# Single substitutions in a minibinder against ribosomal protein L25

The target is ribosomal protein L25 (general stress protein Ctc) from Chamaesiphon.

Target sequence: MEISVELKQRAAGTKPNALRRSGHIPVNLYGHDGDKSLLLTLDAKSVENLIKKARINKTPVEVSIPELSWKGTTVIKEIQTHPWKNFPYHLSFHAVQN

Starting binder sequence: SDEEILEEYMEMFKDEVDDDFVEDFVKDFGDDEREIEKVVDFQVRLLELKGGKVSKSLKKRIEKEMLKYLRERIREIKRRLQ

Predicted complex (target, then binder):
């Protein structure tokens, strides 16, 4: 069973709550280039589906970032849930290369 | 510098803790101090994922400034809702 997602870069100056109101969740990706972190987005429906299928730190998730010509195998490292509304607020992906 | 890092964290915090966020908080919790502290703890964690970890002493300064800011925003929003 393969799980894959397409991540997009955040537009410059986009506020995180405006992003959420437009149906997207802020995400980051690290482990692809030393200590660097990429600031990305994923649509909320894809996040809901991903969380249902993937176990944190276990399930391989194939990530594609066409804008950066980047593809790689990752895991979900952390899911940040809104502290009292309990919806997905932010996701962290970690590359599992080499 | 520590001052530049503090400013960056506060700018990111203000972007996350906008008027809608604070209104939702006030609606559910008013000015409950325990819940305010939970929000700051959550936001500091979130911002460390974006901006990288900071020293323990700088983190305490950041938390103090975030608490001060959030308390003031709550007072302002409560006044507007009267």
């Amino acid at each position: 069973m393969e799980i894959s997602v397409e991540l997009k870069q955040r537009a410059a100056g986009t506020k995180p709550n405006a992003l959420r109101r437009s149906g997207h969740i802020p995400v980051n990706l690290y482990g692809h280039d030393g200590d660097k972190s990429l600031l990305l987005t994923l649509d909320a429906k894809s996040v809901e589906n991903l969380i249902k299928k993937a176990r944190i730190n276990k399930t391989p998730v194939e990530v594609s970032i066409p804008e950066l010509s980047w593809k790689g195998t990752t895991v979900i490292k952390e899911i940040q849930t809104h502290p009292w509304k309990n919806f997905p607020y932010h996701l962290s992906f970690h590359a599992v290369q080499n | 510098s520590d001052e530049e890092i503090l400013e960056e964290y506060m700018e990111m915090f203000k972007d996350e803790v906008d008027d809608d966020f604070v209104e939702d908080f006030v609606k559910d919790f008013g000015d409950d101090e325990r819940e305010i502290e939970k929000v700051v703890d959550f936001q500091v964690r979130l911002l460390e994922l974006k901006g990288g970890k900071v020293s323990k002493s700088l983190k305490k300064r950041i938390e103090k400034e975030m608490l001060k800011y959030l308390r003031e925003r709550i007072r302002e929003i409560k006044r507007r809702l009267q």

All structures and binding effects described here are computed predictions, not laboratory measurements.

## L49F

The starting binder is the first reference, the best design so far, on which each substitution is made. Its Leu49, in helix 3, lies against target Gln80 and makes a backbone hydrogen bond to target Asn28. Phenylalanine here is predicted to be neutral, and leucine stays. The ring meets target Glu78, while binder Arg45 loses its salt bridge to that residue and binder Phe42 loses contact with target Gln80. The gain and losses may cancel.

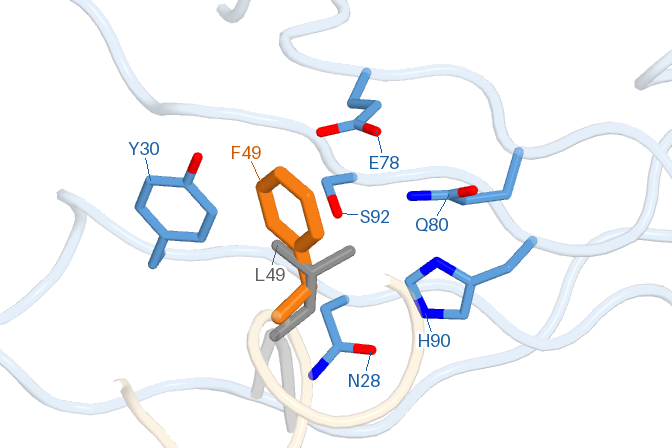
L49F, with the old side chain in gray, the new one in orange and target Asn28, Tyr30, Glu78, Gln80, His90 and Ser92 in blue. Throughout, dashed lines are the polar contacts of just the one model drawn; a bond that most other predictions lack is treated as absent in the text.

## F42V

Binder Phe42, in helix 3, covers target Gln80, Thr81, Pro83 and Tyr89. With valine in its place, the design is expected to be a much weaker binder and is dropped. It has no reliable placement on the target. A short, branched side chain probably cannot span the surface that the ring covers.

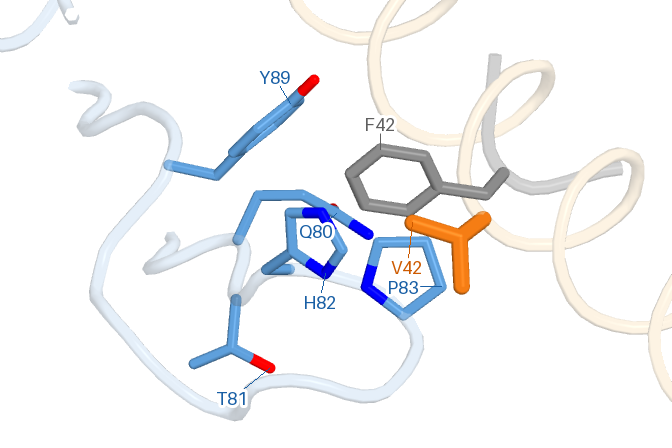
F42V beside target Gln80, Thr81, His82, Pro83 and Tyr89.

## F25L

Phe25, in binder helix 2, rests against target Trp84. The substitution to leucine is predicted to be neutral, leaving the reference unchanged. Leu25 still touches the tryptophan, which suggests that this hydrophobic contact does not need an aromatic ring.

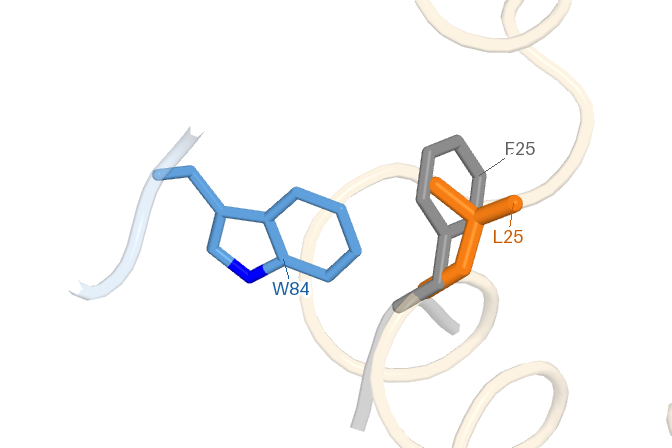
F25L next to target Trp84.

## E16V

Glu16, in binder helix 1, touches target Pro16 and forms a backbone hydrogen bond to target Asn17, a salt bridge with target Arg20 and a hydrogen bond to target Tyr89. Valine is predicted to be strongly deleterious and is not kept. The modelled complex becomes uncertain, plausibly because valine has no carboxylate to pair with the arginine.

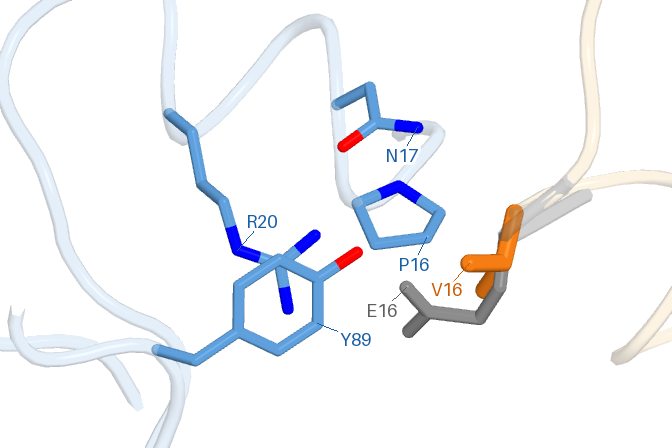
E16V laid onto the earlier design's pose, with target Pro16, Asn17, Arg20 and Tyr89.

## R45T

Binder Arg45, in helix 3, forms a salt bridge with target Glu78. The threonine design is expected to bind about as well as the reference, which stands. Thr45 only grazes target Gln80 and the salt bridge is gone, so that charge pair appears to contribute little.

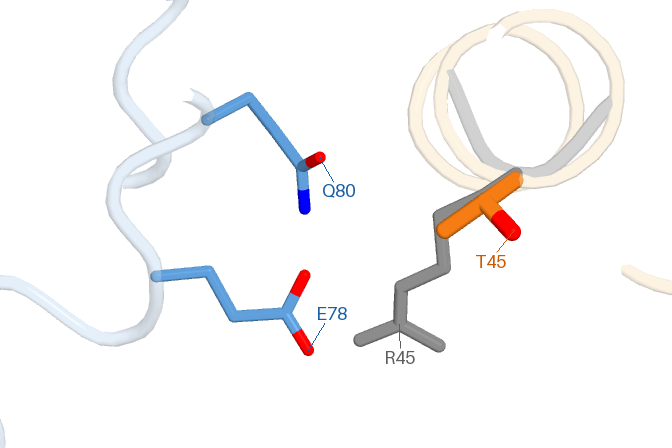
R45T with target Glu78 and Gln80.

## F42N

Asparagine replaces binder Phe42, the helix 3 ring that lies over target Gln80, Thr81, Pro83 and Tyr89. A weaker binder is expected, and phenylalanine stays. Of those partners, Asn42 keeps only Pro83. Binder Val39 also gains contact with that proline, while binder Leu49 loses its backbone hydrogen bond to target Asn28. A small polar amide probably replaces little of the ring's hydrophobic surface.

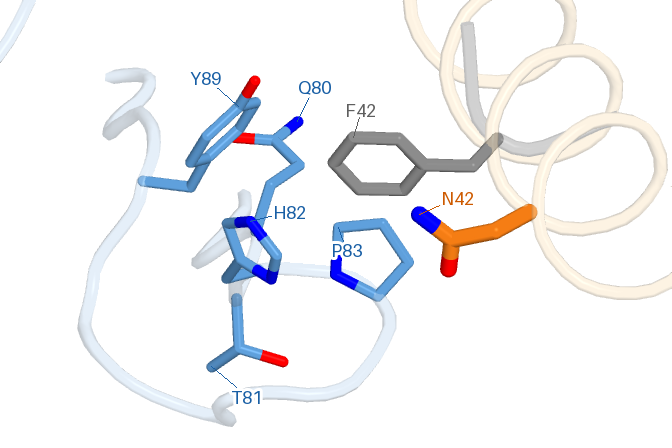
F42N facing target Gln80 to Pro83 and Tyr89.

## F42Q

Glutamine, one methylene longer than asparagine, takes the place of binder Phe42 at the patch around target Pro83 and Tyr89. The substitution is predicted to be deleterious and is discarded. The binder's position is too uncertain for contacts to be assigned. A flexible amide seems a poor stand-in for a broad, nonpolar ring.

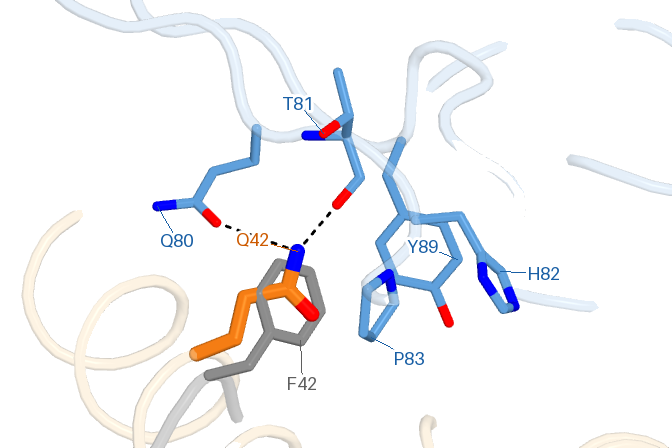
F42Q near target Gln80, Thr81, His82, Pro83 and Tyr89.

## K53S

Lys53 sits in a binder loop and has no lasting contact with the target. Serine is predicted to be neutral there, so the reference holds. Ser53 does not engage the target either, which probably explains why losing the positive charge matters little.

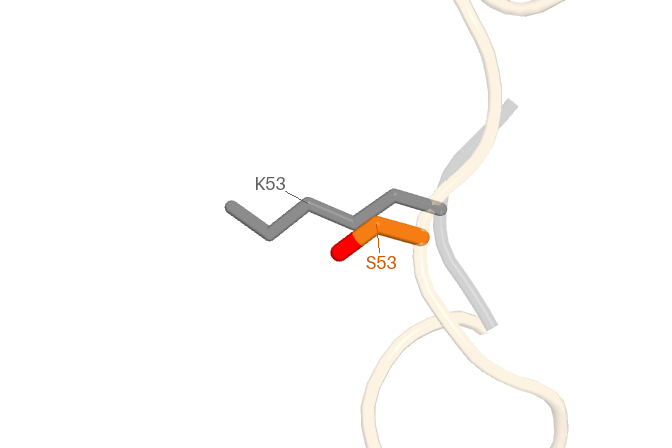
K53S, with no target residue close enough to be drawn.

## E16D

Aspartate keeps the charge of binder Glu16, the helix 1 partner of target Pro16, Asn17, Arg20 and Tyr89, but is one methylene shorter. This design is expected to be a far weaker binder, and glutamate is retained. No dependable binding arrangement emerges. Charge alone appears insufficient, perhaps because the carboxylate needs glutamate's length to reach target Arg20.

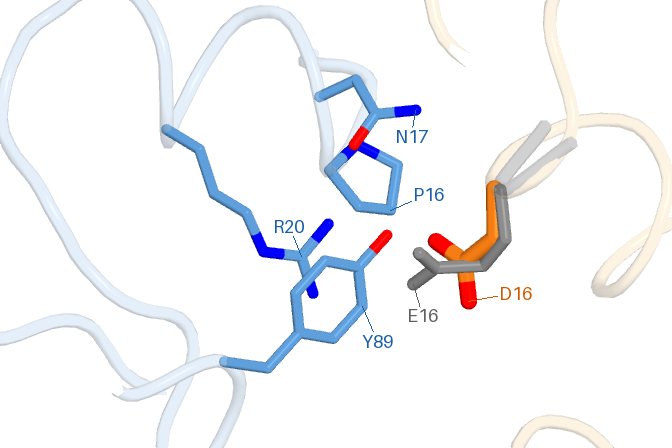
E16D beside target Pro16, Asn17, Arg20 and Tyr89.

## F29W

Binder Phe29, in helix 2, contacts target Trp84. Enlarging it to tryptophan is predicted to be neutral, and the substitution is not carried forward. Trp29 has the same partner, and the extra aromatic surface apparently adds no net benefit.

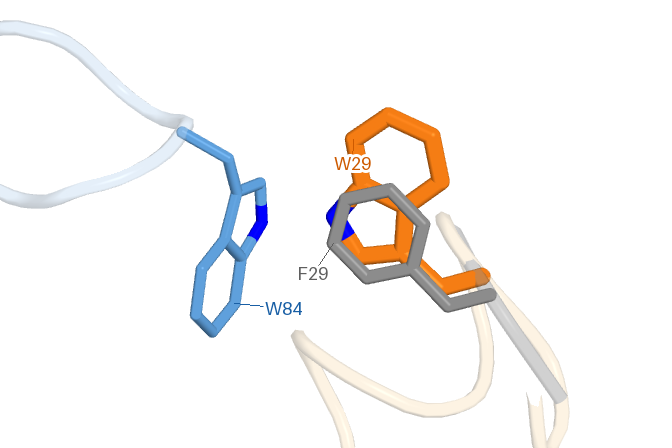
F29W alongside target Trp84.

## R45K

Lysine preserves the positive charge of binder Arg45, which pairs with target Glu78 from helix 3. Predicted binding is essentially unchanged, and arginine stays. Lys45 makes no persistent target contact, and binder Phe42 no longer touches target Gln80. As with threonine, the salt bridge seems dispensable.

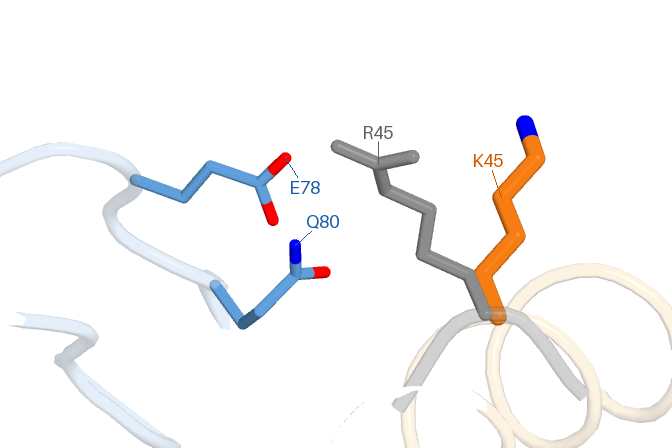
R45K near target Glu78 and Gln80.

## E16F

An aromatic ring replaces binder Glu16, which contacts target Pro16, Asn17, Arg20 and Tyr89. The effect is predicted to be strongly deleterious, so the reference remains. The binder cannot be placed with confidence. Hydrophobic bulk apparently does not make up for a well-positioned negative charge.

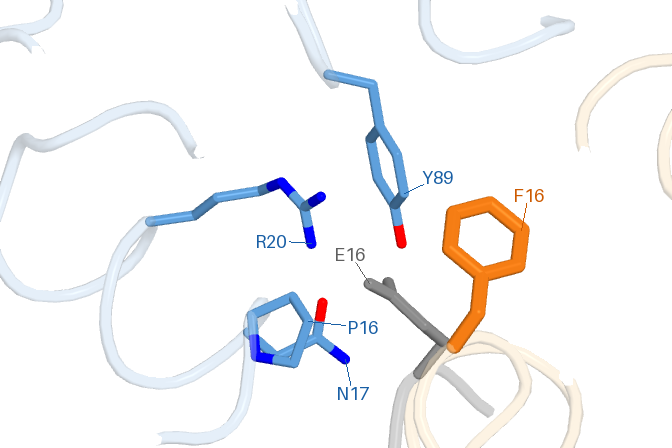
E16F with target Pro16, Asn17, Arg20 and Tyr89.

## L49V

Valine shortens binder Leu49, the helix 3 residue that touches target Gln80 and makes a backbone hydrogen bond to target Asn28. The design is expected to be a stronger binder and becomes the reference. Val49 makes only glancing contact with target Asn28, Glu78, Gln80, His90 and Ser92, which does not readily explain the gain. A compact side chain may fit these target strands more easily than either leucine or phenylalanine.

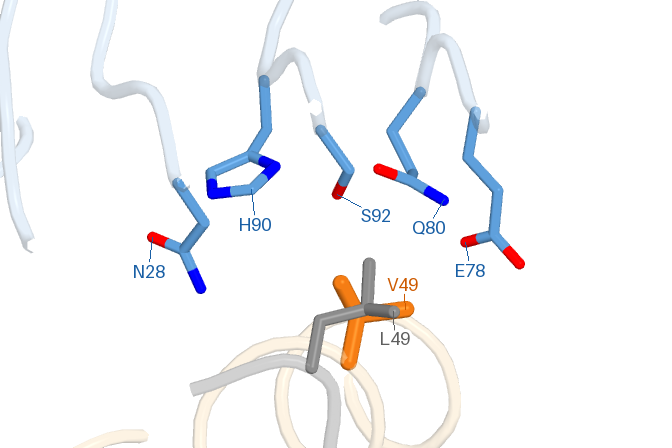
L49V among target Asn28, Glu78, Gln80, His90 and Ser92.

## F42L

In the reference that now carries L49V, leucine replaces binder Phe42 against target Gln80, Thr81, Pro83 and Tyr89. This substitution is predicted to be strongly deleterious and is rejected. The complex has no well-defined geometry. Together with valine, asparagine and glutamine, leucine suggests that the site needs the size and flat shape of the ring, and that hydrophobicity alone is not enough.

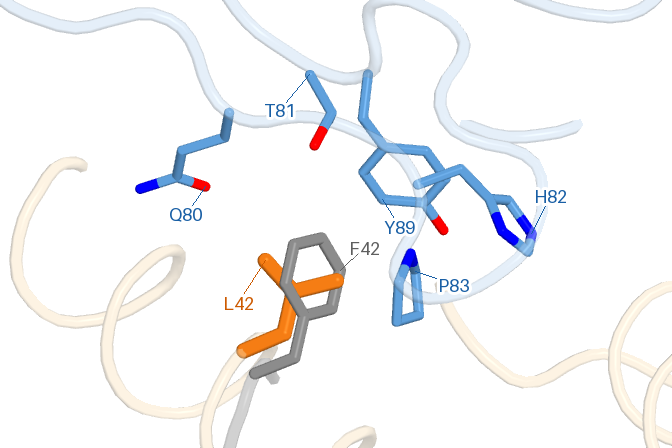
F42L next to target Gln80 to Pro83 and Tyr89.

## I74V

Ile74, in binder helix 4, has no regular partner on the target. With valine, the design is expected to be neither a stronger nor a weaker binder, and isoleucine is kept. Val74 likewise forms no stable target contact, so removing a methyl group probably leaves the interface undisturbed.

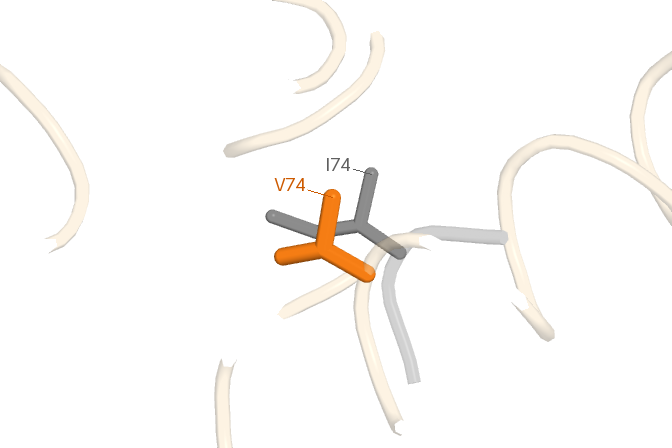
I74V, with no target residue near enough to show.

## K50Q

Binder Lys50, in helix 3, holds its positive charge close to that of target Arg10. Glutamine is predicted to be beneficial and joins L49V in the reference. Gln50 forms a hydrogen bond to target Arg10 and lies against target His90, although binder Glu16 loses its hydrogen bond to target Tyr89. The gain likely comes from exchanging a repulsive charge for a neutral amide that can accept a hydrogen bond from arginine.

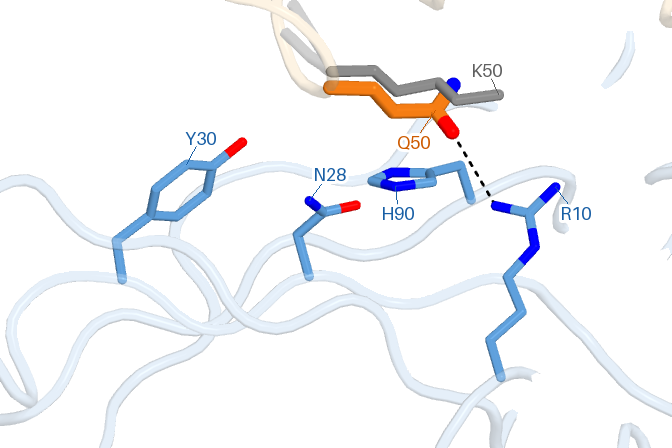
K50Q with target Arg10, Asn28, Tyr30 and His90.

## E16L

In the L49V/K50Q reference, binder Glu16 still touches target Pro16 and keeps its backbone hydrogen bond to target Asn17 and its salt bridge with target Arg20. The leucine design is expected to be a much weaker binder and is set aside. Its position on the target is unresolved. Because this reference already lacks the bond to target Tyr89, the lost salt bridge is the likelier cause.

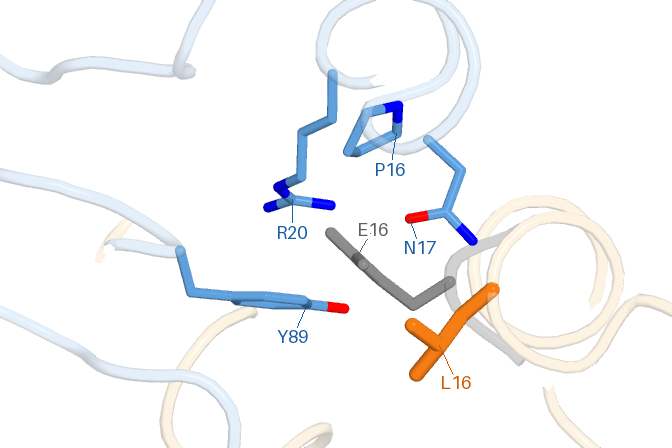
E16L facing target Pro16, Asn17, Arg20 and Tyr89.

## F29V

Valine replaces binder Phe29, which leans on target Trp84 from helix 2. The substitution is predicted to be beneficial and is carried forward. Val29 retains the tryptophan contact, and binder Val49 settles against target His90. Meanwhile, binder Asp18 loses its salt bridge with target Arg21, and binder Val39 no longer touches target Trp84. These mixed changes give no clear explanation. Valine may let the helices seat slightly differently than either phenylalanine or tryptophan allows.

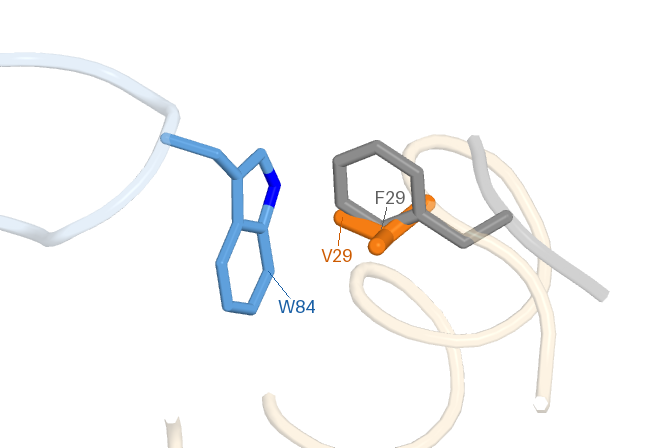
F29V beside target Trp84.

## F29V/L49V/K50Q and what the target favors

The best design overall carries F29V/L49V/K50Q and is expected to be a much stronger binder than the starting design. Its interface is predicted with confidence.

Final binder sequence: SDEEILEEYMEMFKDEVDDDFVEDFVKDVGDDEREIEKVVDFQVRLLEVQGGKVSKSLKKRIEKEMLKYLRERIREIKRRLQ

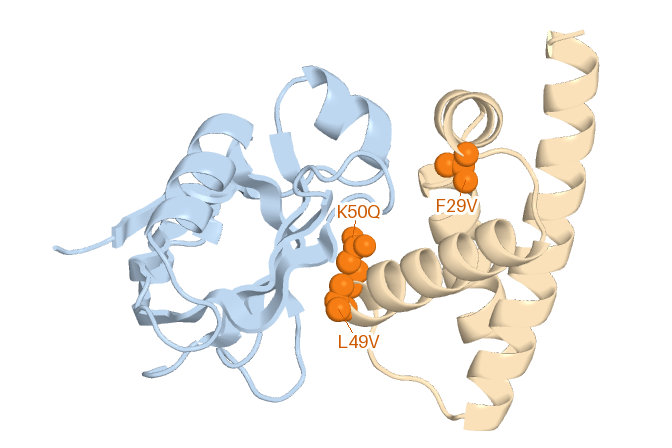
The whole final complex, with the target in pale blue, the binder in pale orange and the F29V/L49V/K50Q side chains as orange spheres.

The predictions favor two anchors on the binder. Position 16 calls for glutamate, whose charge and length appear to suit target Arg20; aspartate, valine, leucine and phenylalanine are all predicted to be strongly deleterious. Position 42 calls for phenylalanine spread over target Gln80, Thr81, Pro83 and Tyr89. Smaller aliphatic side chains and polar amides are both best avoided there.

Around target Trp84, the modelled interface uses hydrophobic binder residues Phe21, Phe25 and Val29, plus a hydrogen bond from binder Asp28. Leucine serves about as well as phenylalanine at position 25, and valine is preferred to either aromatic residue at position 29. Binder Asp15, Asp20 and Asp24 pair with target Lys15, Arg21 and Lys85, respectively, although no substitution tests their importance.

Along binder helix 3, the predictions favor compact valine at position 49 and neutral, hydrogen-bonding glutamine at position 50, while position 45 tolerates the loss of its salt bridge. The favored binder therefore keeps Glu16 and Phe42, uses small hydrophobic side chains at positions 29 and 49, and avoids a positive charge beside target Arg10.